# Reading the interface between a minibinder and a Methanomicrobiaceae ATP-binding protein

The surface covered by the binder was built from several helices and a long neighbouring loop, with exposed hydrophobic side chains lying among glutamates. It belonged to an ATP-binding protein from Methanomicrobiaceae, and the sequence used may be just one domain of that protein. All structures and changes in binding described here were computed, and none was measured.

Target sequence: MSRIFYYRTDSLTVDKLSTLSEAFSDYLLMLLVPEKVSMKAELIFEEITQNIVNHGYILGGFFSFRCTFNGEVIEMEFRDRGKVFNPLKDAPLPDMDSPVEERDIGGLGVHLVKEFSDDMIYTRDGTENVLMLNKIIRNF

Starting binder, 84 residues: GREELEKYLDWLESMLPKLEEKYGNAAEQVVKDYFDALADPSTGMTPEEIFEKYGIDMRYVIGPFIRRVSAVQELIERTEKALA

In the starting model, the binder's first helix met the target's loop, with K7, Y8 and W11 against target residues including M96, R103, I105 and L108. Further along, binder Y34 reached target E35 and M39. The second helix presented R67, R68 and E74 to charged target side chains, and A71 and L75 to the area around target F116.

Every mutation was made in the binder. Each variant was built on the best design up to that point, called the parent sequence, and compared with it.

## W11D/E74G

The W11D/E74G variant was predicted to lose a great deal of affinity. In the parent, W11 on the first helix had rested against target R103, D104 and I105, while E74 on the second had formed a salt bridge with target K40. The variant could not be placed reliably on the target. Aspartate offers little of an indole's hydrophobic surface, and glycine both removes a charge and destabilizes a helix. Either mutation could have been responsible.

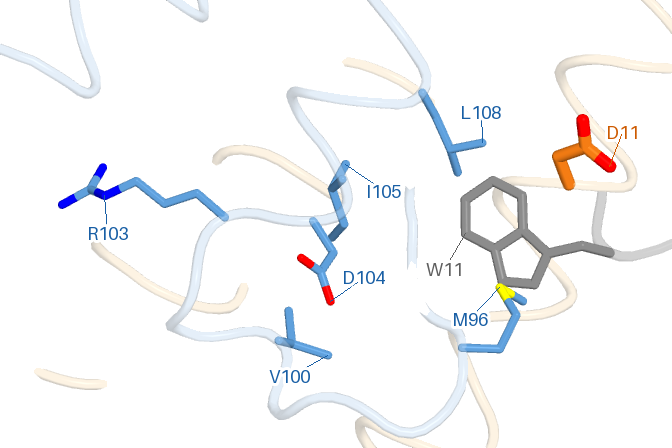
W11D is shown near target M96, R103, D104, I105 and L108, with the old side chain in gray, the new one in orange and target residues in blue. Throughout, dashed lines are the polar contacts of just the one model drawn; the text goes by what most predictions agree on, which may be fewer bonds.

## Y60F

Predicted affinity after Y60F stood level with that of the parent sequence. On the second helix, phenylalanine lay against target E22 just as tyrosine had, suggesting that the hydroxyl added little in this pose. Elsewhere, binder Y8 lost its hydrogen bond to the backbone of target I105 at no evident cost. The parent was kept.

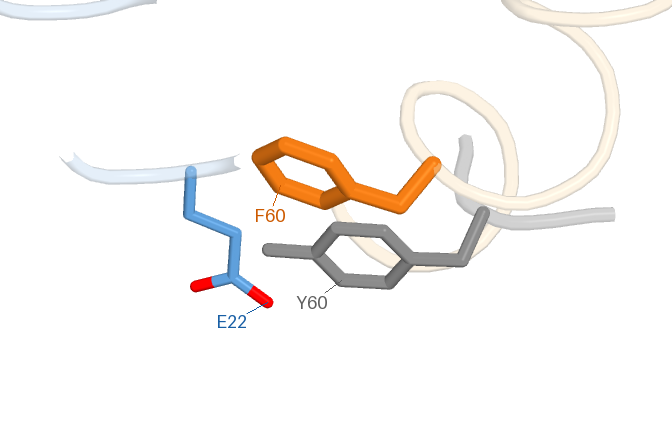
Y60F is shown beside target E22.

## R59A

With R59A, the binder was expected to hold the target less tightly than the parent did. This second-helix arginine had only grazed target S25, and alanine made no lasting contact. The hydrogen bond from binder Y8 disappeared again, but that had been harmless with Y60F, so the contacts explained little. Arginine may have supplied a longer-range attraction to the acidic surface nearby.

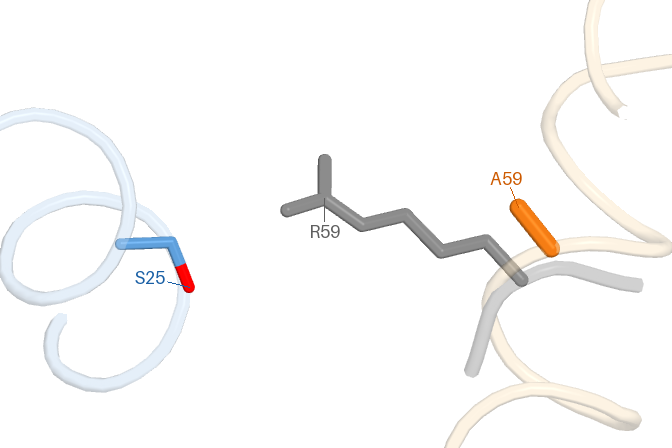
R59A is shown beside target S25.

## R68Q

The R68Q variant lost affinity in the prediction. From the second helix, R68 had formed salt bridges with target E46 and E47 and leaned on target I105. With glutamine, no dependable binding pose emerged. Glutamine can donate hydrogen bonds but is shorter and uncharged, which probably made it a poor partner for the clustered carboxylates.

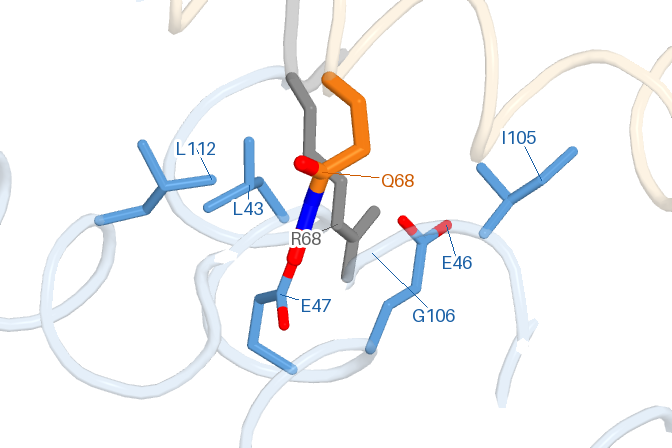
R68Q is shown among target L43, E46, E47, I105 and L112.

## Y34R/R68N

Computed affinity after Y34R/R68N fell far below that of the parent sequence. Y34, on the first helix, had hydrogen-bonded to target E35 and lain against M39, while R68 had paired with target E46 and E47. The variant's position on the target was left uncertain. An arginine at 34 might in principle have suited E35, but it evidently did not rescue the combination, and its own effect could not be separated.

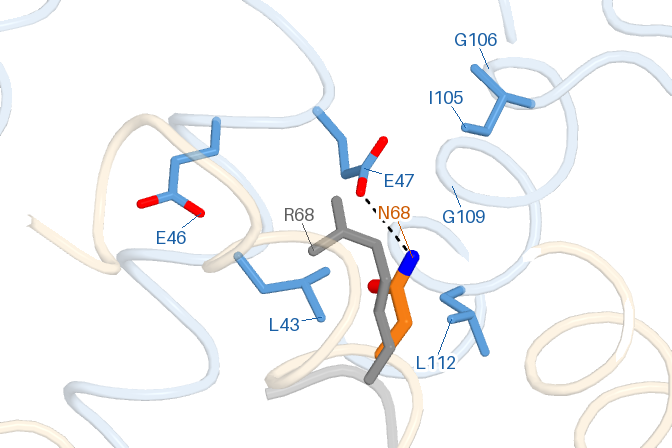
R68N, from Y34R/R68N, is shown among target L43, E46, E47 and I105.

## R68N

Carrying R68N alone, the binder was predicted to bind far less tightly than the parent. The arginine's contacts with target E46, E47 and I105 gave way to a complex that could not be modelled with confidence. This mutation was therefore enough to account for the previous result. Both neutral amides had fared poorly, the shorter one more so, suggesting a need for charge and reach. Asparagine's low helix propensity may have added to the penalty.

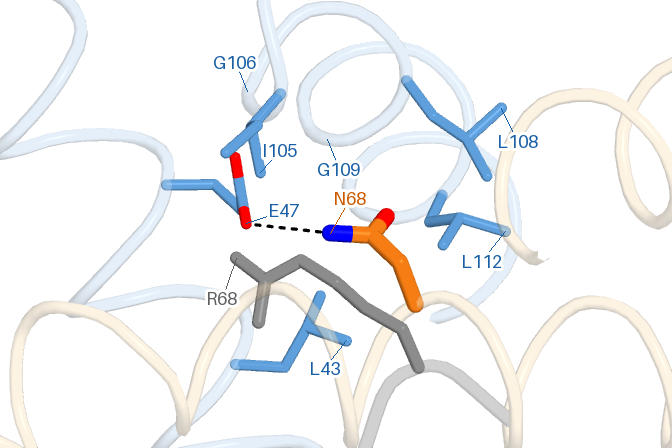
R68N is shown near target L43, E47, I105, L108 and L112.

## P64N/R68N/R78W

The P64N/R68N/R78W variant showed a large predicted loss of affinity. All three sites lay on the second helix, where P64 had sat against target E46, R68 had engaged E46 and E47, and R78 had brushed E115 and F116. Again no trustworthy pose was found. Since R68N was so damaging by itself, the variant said little about the other two mutations.

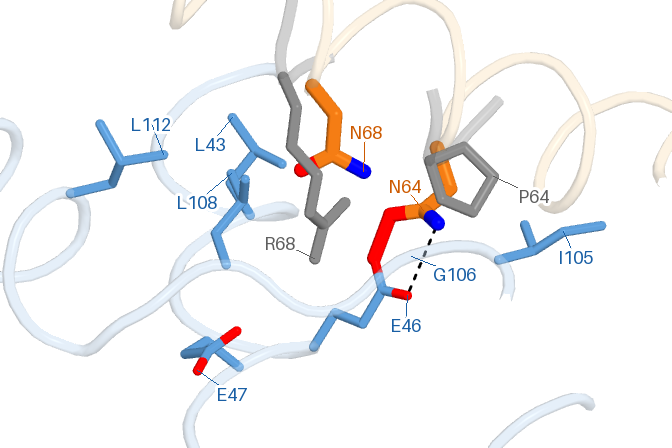
R68N and P64N are shown near target L43, E46, E47 and I105.

## R67Q

Modelled affinity after R67Q stood far below that of the parent sequence. This second-helix arginine had used both parts of its side chain, lying along target M39, E42 and L43 while its guanidinium formed salt bridges with E42 and E46. The glutamine variant had no well-defined placement. Losing both charge and length probably left those glutamates without a suitable partner, much as at neighbouring binder position 68.

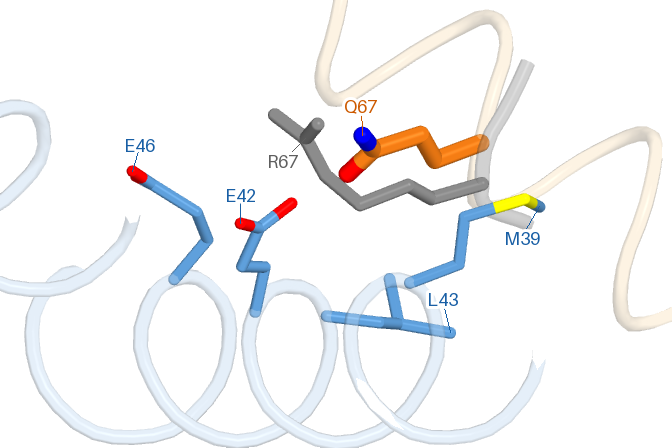
R67Q is shown with target M39, E42, L43 and E46.

## S70A

The binder with S70A was expected to bind about as tightly as the parent. Serine and alanine on the second helix each made only glancing contact with target M39, so the hydroxyl appeared dispensable. Binder K7 also came away from target M96 without a clear penalty. The mutation was not carried forward.

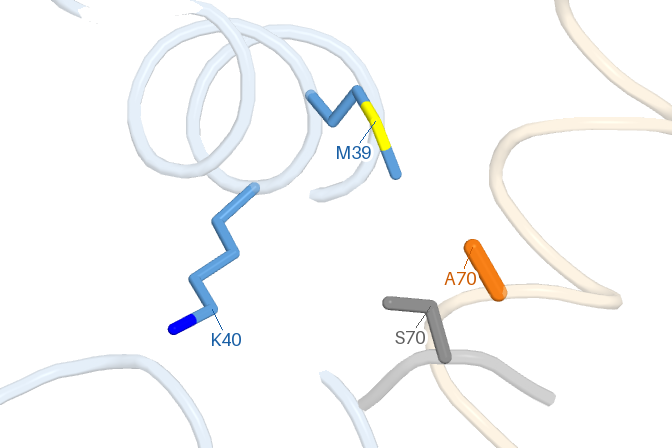
S70A is shown near target M39 and K40.

## Y60Q

The Y60Q variant kept its affinity in the prediction. Glutamine preserved the contact with target E22 and added a hydrogen bond to it, while binder K7 lost touch with target M96. A hydrogen bond at an exposed site replaces bonds to water, which may be why it brought no net gain. The parent remained in place.

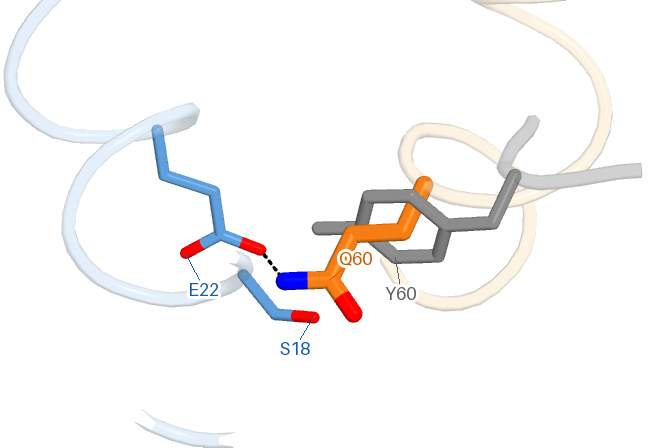
Y60Q is shown with target S18 and E22.

## T43S/P47A

Predicted affinity after T43S/P47A roughly matched that of the parent sequence. Binder position 43, in the loop between the helices, had no persistent target contact as either threonine or serine. On the second helix, P47 had rested on target E35, which alanine only skimmed, and binder Y8 lost its hydrogen bond to target I105. This edge of the interface seemed tolerant of smaller side chains. Neither mutation was retained.

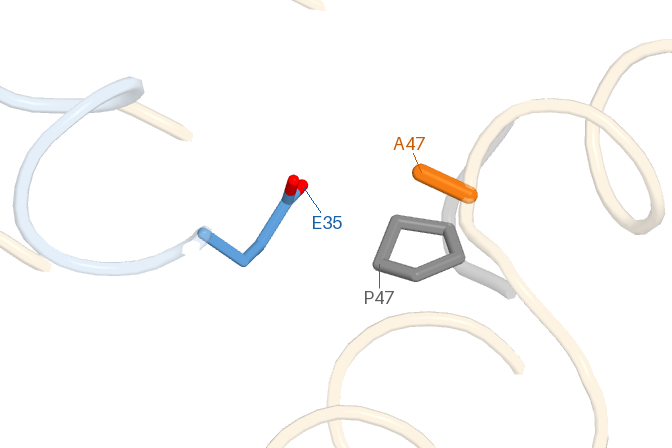
P47A is shown beside target E35.

## L12I/Y60H

With L12I/Y60H, the binder was modelled as binding about as well as the parent. On the first helix, L12 had just reached target I105, whereas isoleucine made no regular contact. H60 lay against target E22 and hydrogen-bonded to it, while binder K7 lost its contact with target M96 and Y8 its bond to I105. Position 60 had now accepted phenylalanine, glutamine and histidine, so it appeared undemanding in this pose. The parent was again kept.

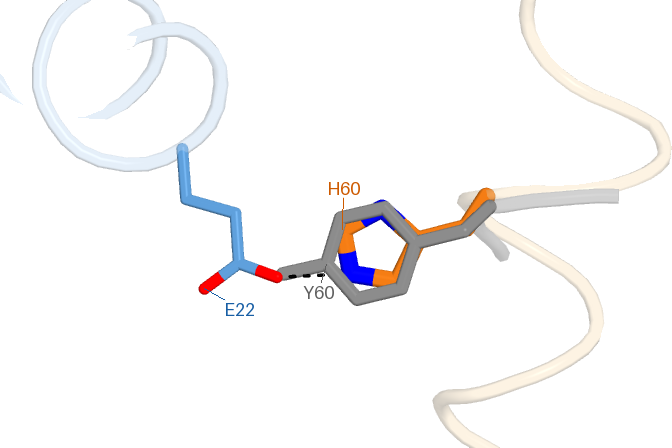
Y60H is shown beside target E22.

## E4K

The E4K variant was predicted to gain a great deal of affinity, and it became the parent sequence. Neither glutamate nor lysine at this early first-helix position made a sustained contact with the target, yet the pose shifted. Binder Y8 left target I105 and L108 to lie against H111 and hydrogen-bond to it. Binder D10 gained a salt bridge with target R103, and W11 moved off I105 to sit among target P94, M96, L108 and H111.

No direct contact at position 4 explained the shift. One possibility was that reversing the charge eased the approach to the target's acidic loop, which contains D95 and D97, letting the aromatic side chains settle differently.

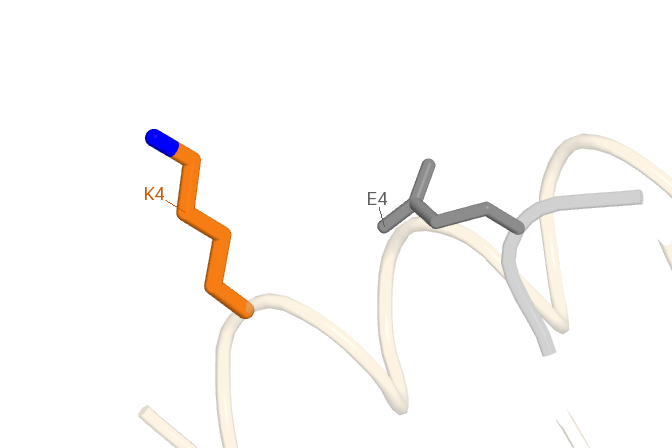
E4K is shown with the old binder laid onto the new pose and no target residue close enough to be drawn.

## E28R/I56V/S70A

Computed affinity after E28R/I56V/S70A stood far below that of the new parent. Position 28, on the first helix, stayed clear of the target as either residue. On the second helix, valine lost the faint contact of I56 with target V14, and A70 lay against target M39 as serine had.

The pose moved and recovered features of the starting model, with binder Y8 on target L108, P47 on E35 and Y60 on E22. The links from binder Y8 to target H111 and from D10 to R103 were lost. Undoing the arrangement gained with E4K plausibly caused the decline, although no single mutation could be blamed.

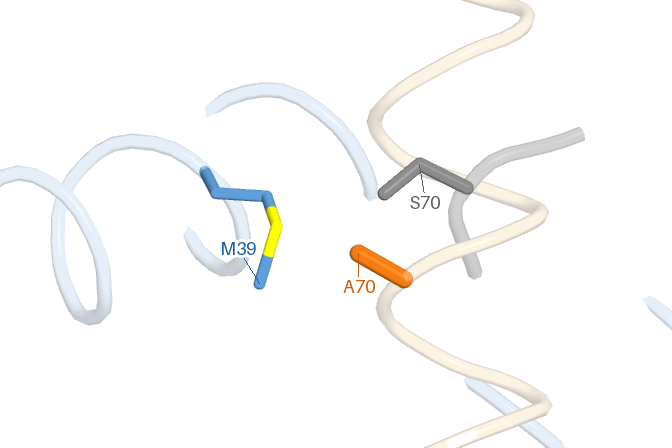
S70A, from E28R/I56V/S70A, is shown beside target M39.

## W11Y/R67F/L75N

The binder carrying W11Y/R67F/L75N was expected to bind far more weakly than the parent. W11 had been nestled among target P94, M96, L108 and H111. R67 had formed salt bridges with target E42 and E46, and L75, on the second helix, had covered E115 and F116. No credible pose remained after a smaller ring, an uncharged aromatic and a polar amide took their respective places. The earlier R67Q result made the loss of that arginine a likely contributor, but the other mutations were not tested alone.

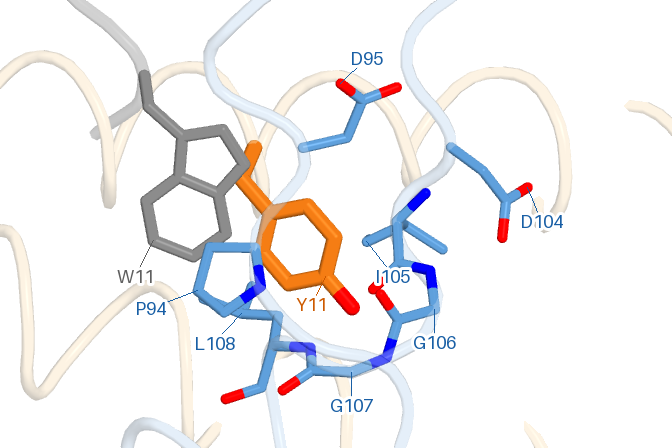
W11Y is shown with the variant laid onto the earlier design's pose, near target P94, D95, D104, I105 and L108.

## I56V/P64G/F65H

The I56V/P64G/F65H variant gained affinity in the prediction and became the parent sequence. All three mutations lay on the second helix. V56 settled against target S18, whereas isoleucine had grazed V14. G64 made lighter contact with target E46 than proline had, and position 65 remained without a regular target partner.

Elsewhere, binder Y60 came to rest on target E46 and hydrogen-bonded to Q50, and binder K18 reached target D104. Binder R59, R67 and R68 lost their packing against target E22, E46 and E47, respectively. Removing a proline from within the helix may have let it seat differently, but credit belonged to the set. I56V had now appeared in both a losing and a winning combination.

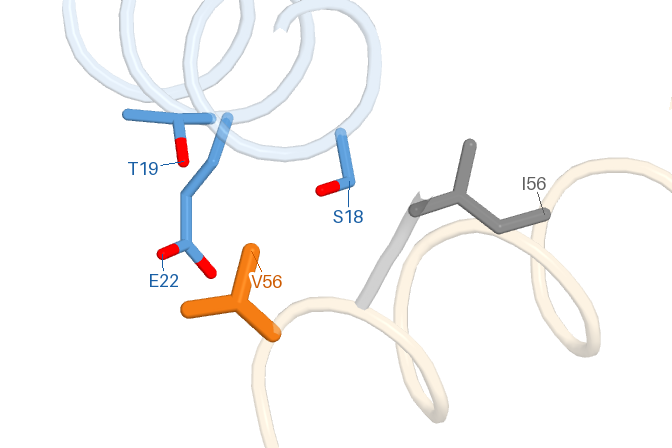
I56V is shown with the old binder laid onto the new pose, near target S18, T19 and E22.

## L19E/Q73N

Predicted affinity after L19E/Q73N stood above that of the parent sequence, and both mutations were kept. On the first helix, L19 had lain against target I105 and L108, whereas glutamate only brushed I105. Position 73, on the second helix, made no lasting target contact before or after. Binder W11 gained contact with target D95, while K18 left D104 and R68 lost its salt bridge with E46 and a hydrogen bond to Q50. These mostly subtractive changes did not explain the improvement.

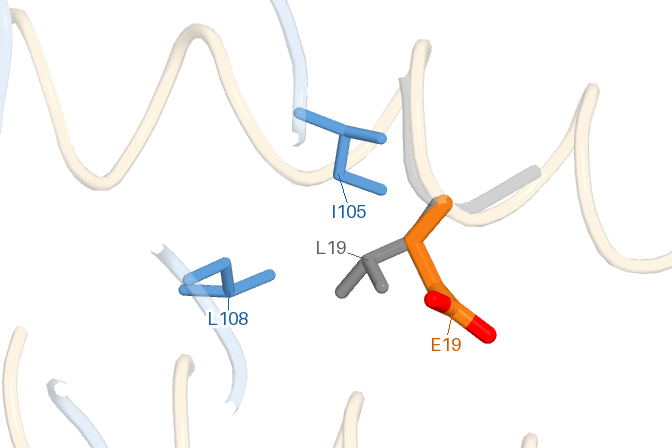
L19E is shown beside target I105 and L108.

## The final design

The best design carried E4K/L19E/I56V/P64G/F65H/Q73N. It was predicted to bind far better than the starting binder, and its interface was modelled with confidence.

Final binder: GREKLEKYLDWLESMLPKEEEKYGNAAEQVVKDYFDALADPSTGMTPEEIFEKYGVDMRYVIGGHIRRVSAVNELIERTEKALA

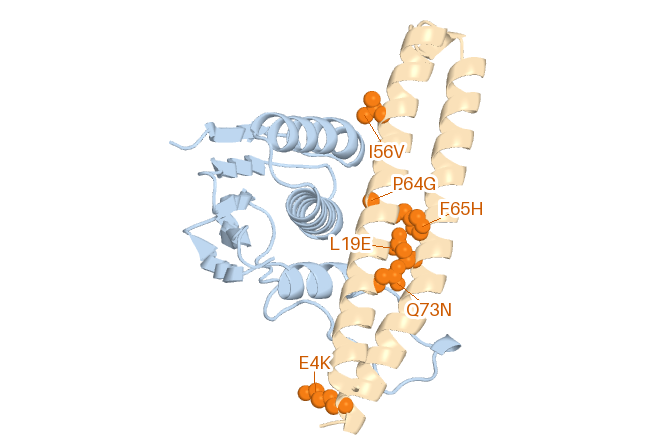
The whole final complex is shown with the target in pale blue, the binder in pale orange and the side chains that differ from the start as orange spheres.

## What this target wants from a binder

The predictions favored long, positively charged side chains facing the target's glutamates. In the final model, binder R67 paired with target E42 and E46, R68 with E47, and R59 with E22. Single mutations supported all three arginines: neutral amides at 67 or 68, and alanine at 59, lowered predicted affinity.

Along the target's loop, the favored pose placed binder W11 among P94, M96, L108 and H111, with Y8 hydrogen-bonded to H111 and D10 paired with R103. Lysine was strongly preferred to glutamate at binder position 4, despite having no steady contact. Hydrophobic binder residues M15, A71, V72 and L75 covered target I105, L108, L112 and F116, flanked by salt bridges from binder E74 to target K40 and from R78 to E115. Apart from position 4, these preferences rested on modelled contacts or combined mutations and were less certain.

Binder positions 60 and 70 tolerated substitution in the starting pose, although Y60 later found a role at target Q50 that was never tested. Overall, the predictions favored keeping the central arginines and a large aromatic at position 11, and avoiding changes that drew the first helix away from target H111 and R103.